# A nanobody against a bacterial DUF6898 domain-containing protein

A glutamate on one strand of the target, a bacterial DUF6898 domain-containing protein, met all three CDRs of the starting nanobody. Around it lay neighboring strands, a short loop and a lysine-rich helix. All structures and binding effects here are computed estimates that have not been tested experimentally.

Target: MAKNERHGAIIEMIGIGRYVKVTAVDTKTGIEASIVGDPRRGDKALRETALKKLDYVLRKKAEEGAR

Starting nanobody: EVQLLESGGGEVQPGGSLRLSCAASGFTLSSYIMSWYRQAPGKQREWVSIIFRSGSTVYAESVKGRFTISRDNAKNTLYLQMSSLRAEDTAVYYCARGSGGGAGYHRGGSSSYWGQGTLVTVKP

Computed backbone of the complex, before any changes:
Amino acid sequence: MAKNERHGAIIEMIGIGRYVKVTAVDTKTGIEASIVGDPRRGDKALRETALKKLDYVLRKKAEEGAR
Amino acid sequence: EVQLLESGGGEVQPGGSLRLSCAASGFTLSSYIMSWYRQAPGKQREWVSIIFRSGSTVYAESVKGRFTISRDNAKNTLYLQMSSLRAEDTAVYYCARGSGGGAGYHRGGSSSYWGQGTLVTVKP
């Protein structure tokens, strides 16, 4: 299920068997990152992990562009 | 070659409706997260709506309940049905393809692809 933007990001959570796929999208750039996690960790922990991965990807992109 | 071609813009009275189309070529539309953005003169581009690969949709608060994003995978076309249009909806509307998912970053090509835009004018 997709949720409203947080810090310029939108998150979708989809159940896949006994796991959940969490996709975060940065609305300014359209860059995305995803994780697969255990639903028993809870929505907050899963969202935070996906956002951390998105932040990593955004930082790497920004470093490449700064050259 | 990836291309996005928006159409359907025009002039409309307040309260009116328009349907925007975005014909995609060079990729399978349903394999990507797709979005609509808009930019009013002198303002920054703002996100309007997103449709995930799953078909789940999210809307900016300012358009929720009035706009509907959808896609036709057979025609490889994205749509934005706009209703109850207001003067503040006046903008150039852009279709955008997301960067594509993955564990790592995508060198040089991670940015969204954009169409040329289609102008929507809601008369005062």

Numbering is sequential along each chain and follows no antibody scheme.

## Round 1: G100S

G100S in CDR3, when placed in the starting design, left predicted binding about where it was. Glycine's backbone had hydrogen-bonded to target E32, which serine only grazed. Binder S99 also lost its backbone bond to target G30, with no evident penalty. The substitution was not kept.

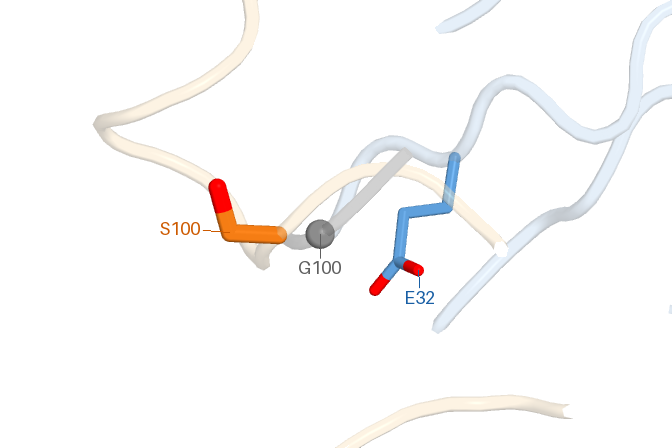
G100S beside target E32, with the old side chain gray, the new one orange and the target residue blue. Here and below, any dashes link polar atoms that lie close in one sampled model; the text counts only contacts that most of the models share.

## Round 2: I33R

Variant I33R in CDR1 was predicted to be strongly affinity-lowering and was discarded. Isoleucine had rested against target E32, whereas arginine gave no reliable model of the complex. Although arginine can pair with glutamate, its long side chain may not have fitted here.

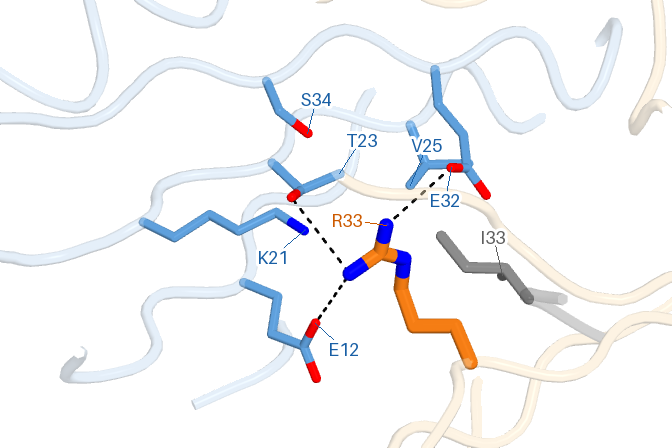
I33R with target E12, K21, T23, V25, E32 and S34.

## Round 3: Y105S

Y105S in CDR3 basically moved modeled binding nowhere. Tyrosine had leaned on K60 and E64 of the target helix, while serine only brushed V57 and K61 there. The ring apparently contributed little, but with nothing gained, tyrosine stayed.

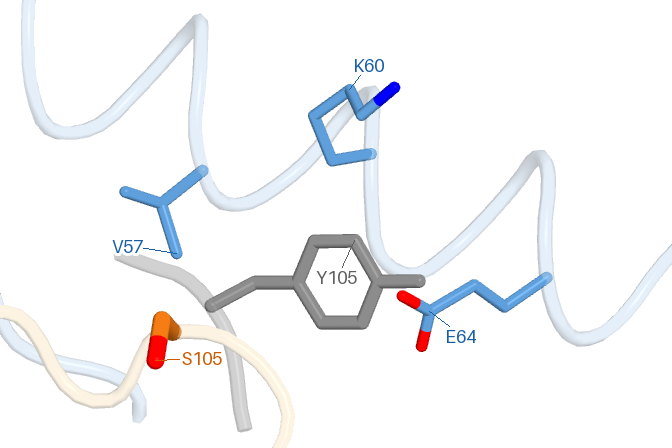
Y105S with target V57, K60 and E64.

## Round 4: S111T

Placing S111T in CDR3 left expected binding essentially unchanged. Serine had only marginal contact with target K61, and threonine found no steady partner for its extra methyl group. Serine was retained.

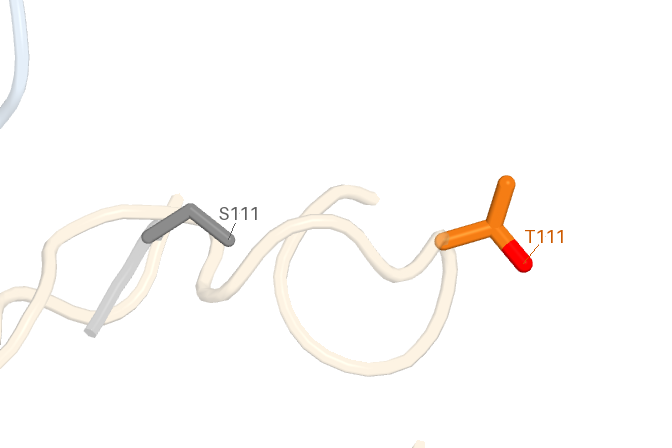
S111T with the old binder overlaid on the new pose and no target residue near enough to draw.

## Round 5: G109W

Variant G109W in CDR3 was computed to be affinity-preserving and was not adopted. Glycine had skimmed target K61, whereas tryptophan lay against target V57 and hydrogen-bonded to K61 through its backbone. The contacts did not explain the lack of gain.

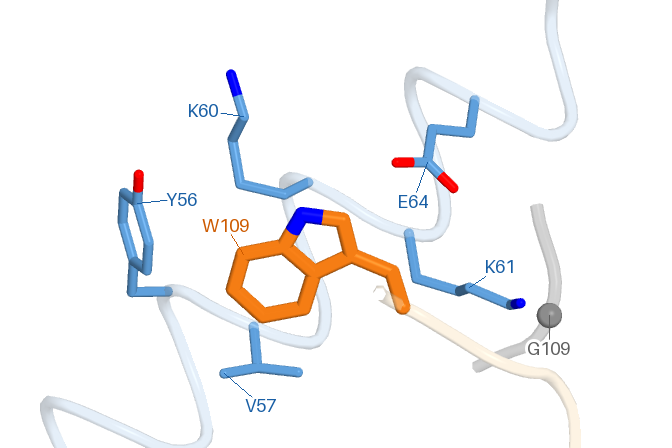
G109W with target Y56, V57, K60, K61 and E64, the old binder overlaid on the new pose.

## Round 6: S112T

S112T in CDR3 pushed predicted binding upward and was carried forward. Both residues hydrogen-bonded to the backbone of T29 in the target loop. Threonine keeps the hydroxyl and adds a methyl branch, which may have steadied that bond. The gain came even though binder Y105 lost contact with target K60.

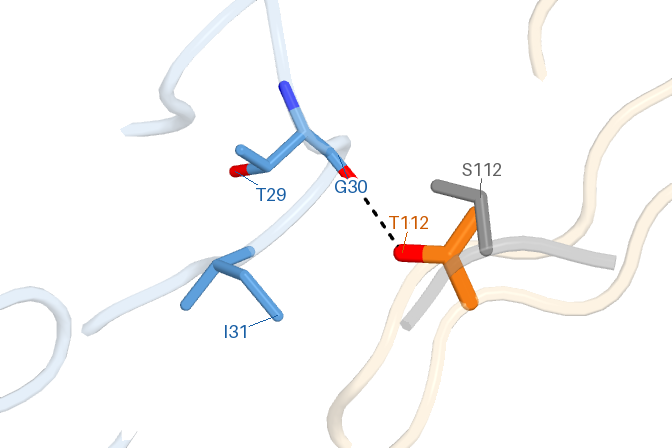
S112T with target T29, G30 and I31.

## Round 7: R107K

R107K in CDR3, when placed in the best design so far, left modeled binding about level. Lysine kept the positive charge and settled against target E64, which arginine had scarcely reached. Binder G102 also gained backbone hydrogen bonds to target S34, without apparent benefit, so arginine stayed.

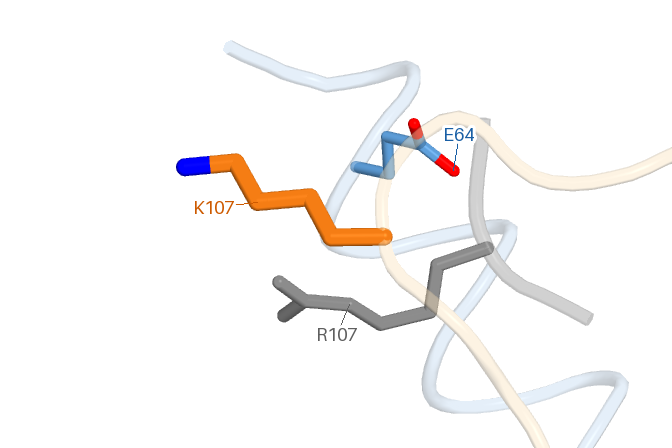
R107K with target E64.

## Round 8: G104F

Variant G104F in CDR3 was predicted to preserve affinity and was set aside. Like glycine, phenylalanine only grazed target K53. Its neighbors A103 and Y105 gained hydrogen bonds to target K53 and E64, respectively, but these helix contacts seemed to count for little.

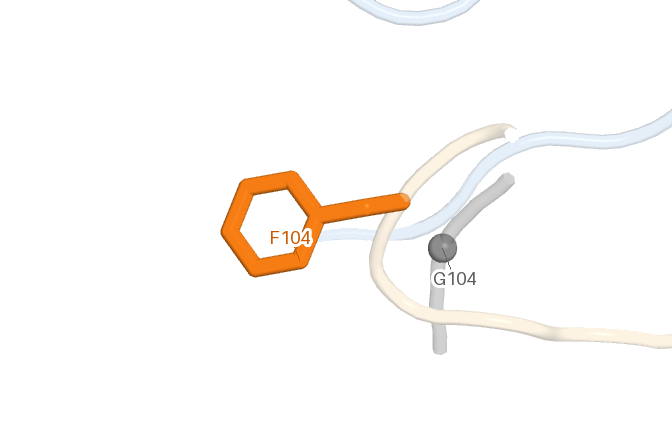
G104F with the old binder overlaid on the new pose and no target residue within drawing range.

## Round 9: S110D

S110D in CDR3 basically pushed computed binding neither way. Both residues hydrogen-bonded to target K61 through their backbone, which needs no particular side chain. The new negative charge formed no salt bridge with that lysine, and serine remained.

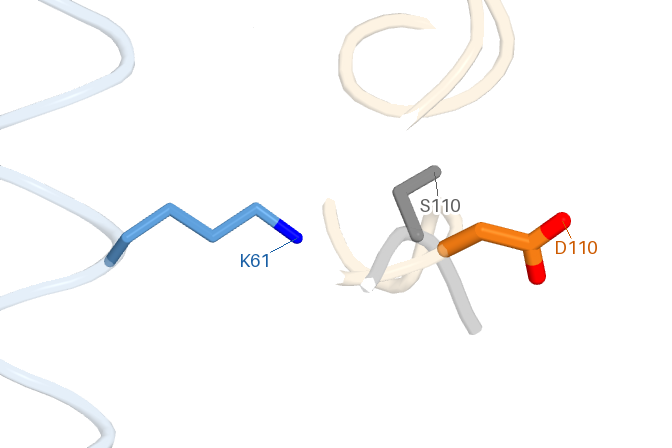
S110D with target K61.

## Round 10: I33A

I33A in CDR1 shifted predicted binding very unfavorably and was rejected. Alanine hardly reached target E32, where isoleucine had fitted closely. Binder R53 lost its salt bridge to E32, and binder S99 lost its backbone bond to target G30. New bonds from binder Y37 and T112 to G30 did not compensate. Isoleucine's bulk probably supported the polar contacts around it.

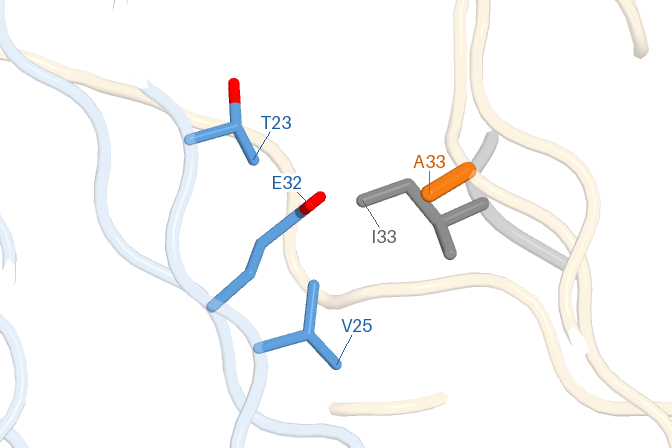
I33A with target T23, V25 and E32.

## Round 11: V58W

Variant V58W in CDR2 was modeled as affinity-preserving and was not kept. Tryptophan maintained valine's contact with target I10 and also reached target A2. Valine apparently supplied enough nonpolar surface already.

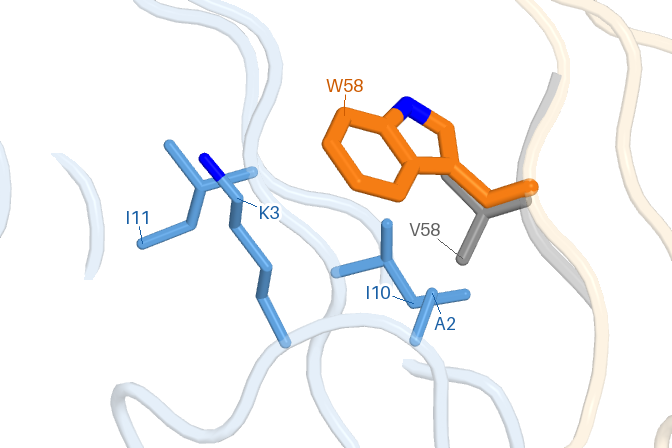
V58W with target A2, K3, I10 and I11.

## Round 12: S54Y

S54Y in CDR2 pushed expected binding downward, so serine stayed. Its hydrogen bond to target E12 gave way to tyrosine resting on target I14. A small hydroxyl beside the carboxylate seemed worth more than this nonpolar contact and the helix contacts gained by binder A103 and Y105.

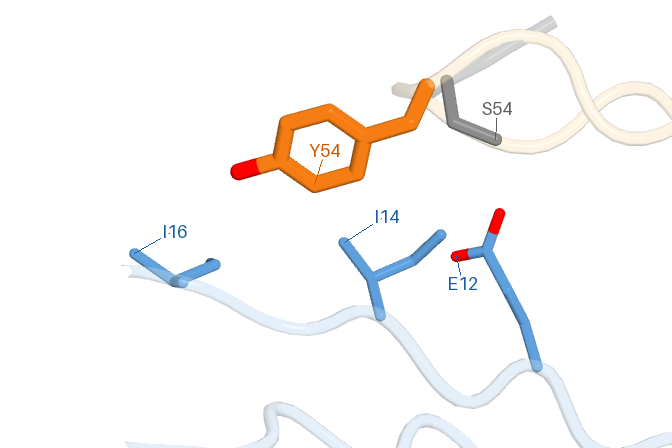
S54Y with target E12, I14 and I16.

## Round 13: S99G

S99G in CDR3, when placed in the best design so far, shifted predicted binding favorably and was kept alongside S112T. Serine had touched target I31 and hydrogen-bonded to the backbone of target G30 and E32. Glycine gave up the I31 contact but bonded backbone to backbone with both G30 and E32.

Binder Y37 and T112 also gained bonds to the target G30 backbone, while binder G100 lost its bond to E32. Removing the side chain may have let CDR3 align more closely with the target strand.

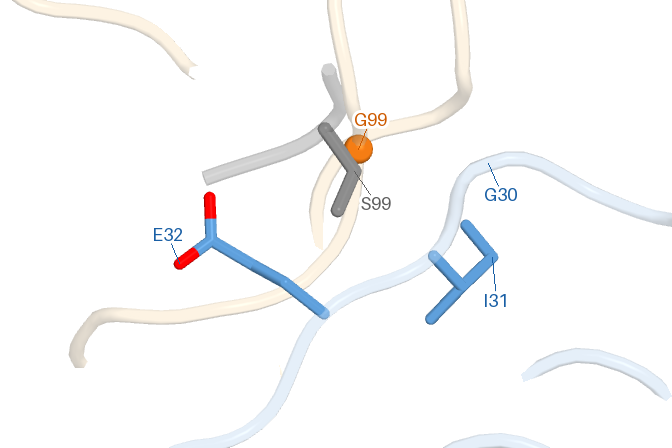
S99G with target G30, I31 and E32.

## Round 14: I33Y

Variant I33Y in CDR1 was computed to be sharply affinity-lowering and was dropped. Isoleucine by now sat against target V25 and E32, while tyrosine yielded no dependable bound arrangement. Together with arginine and alanine, this suggested a space suited to a medium-sized nonpolar side chain.

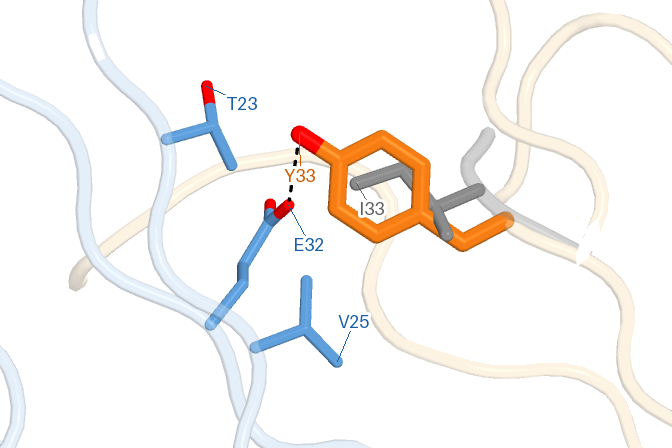
I33Y with target T23, V25 and E32.

## Round 15: G99Y

G99Y in CDR3 pushed modeled binding downward, and glycine was retained. Tyrosine preserved the backbone pairing with target G30 and E32 and added contact with target I31 and K61. However, binder I33 lost touch with target V25, and binder T112 lost its bond to G30. Bulk here probably disturbed the fit nearby, consistent with glycine's advantage over serine.

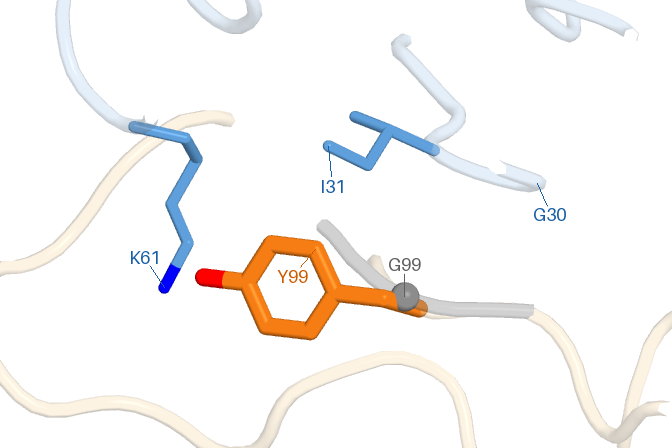
G99Y with target G30, I31 and K61.

## Round 16: G109Y

G109Y in CDR3 left predicted binding near that of the best design so far and was not adopted. Tyrosine kept the backbone bond that glycine now made to target K61 and spread across target Y56, V57, K60 and K61, while binder S110 lost its bond to K61. As with tryptophan, covering more of the helix brought no clear gain.

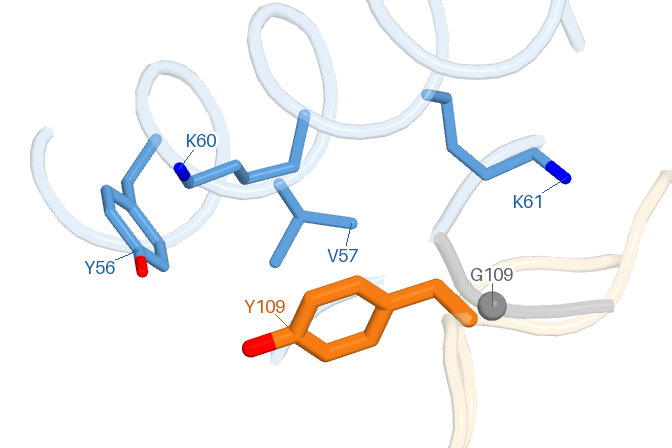
G109Y with target Y56, V57, K60 and K61.

## The final design

The best design overall carried S99G and S112T and was predicted to bind far better than the starting nanobody, with a confidently modeled interface.

Final nanobody: EVQLLESGGGEVQPGGSLRLSCAASGFTLSSYIMSWYRQAPGKQREWVSIIFRSGSTVYAESVKGRFTISRDNAKNTLYLQMSSLRAEDTAVYYCARGGGGGAGYHRGGSSTYWGQGTLVTVKP

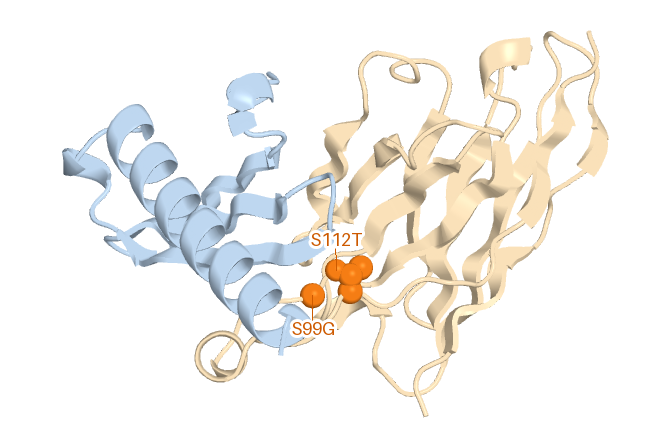
The final complex, with the target pale blue, the binder pale orange and the positions changed by S99G and S112T as orange spheres.

## What this target wants from a binder

The predictions favored a close fit along the target's T29 to E32 segment. In the binder, that meant glycine at 99 for backbone pairing and threonine at 112 for hydrogen bonds to the backbone of target T29 and G30. It also meant isoleucine at 33 against target V25 and E32, and a small hydrogen-bonding serine at 54 facing target E12.

Binder R53 formed a salt bridge with target E32, and binder Y37 bonded to the backbone of target T27 and G30. Binder W47, I50 and F52 covered the nonpolar patch around target I10 and V25. These positions were never varied, so their roles rest on modeled contacts alone.

The predictions gave little reward for extra contact with the target helix or a larger side chain at binder position 58. They favored avoiding small, charged or aromatic replacements at binder position 33, and bulky rings at 54 and 99.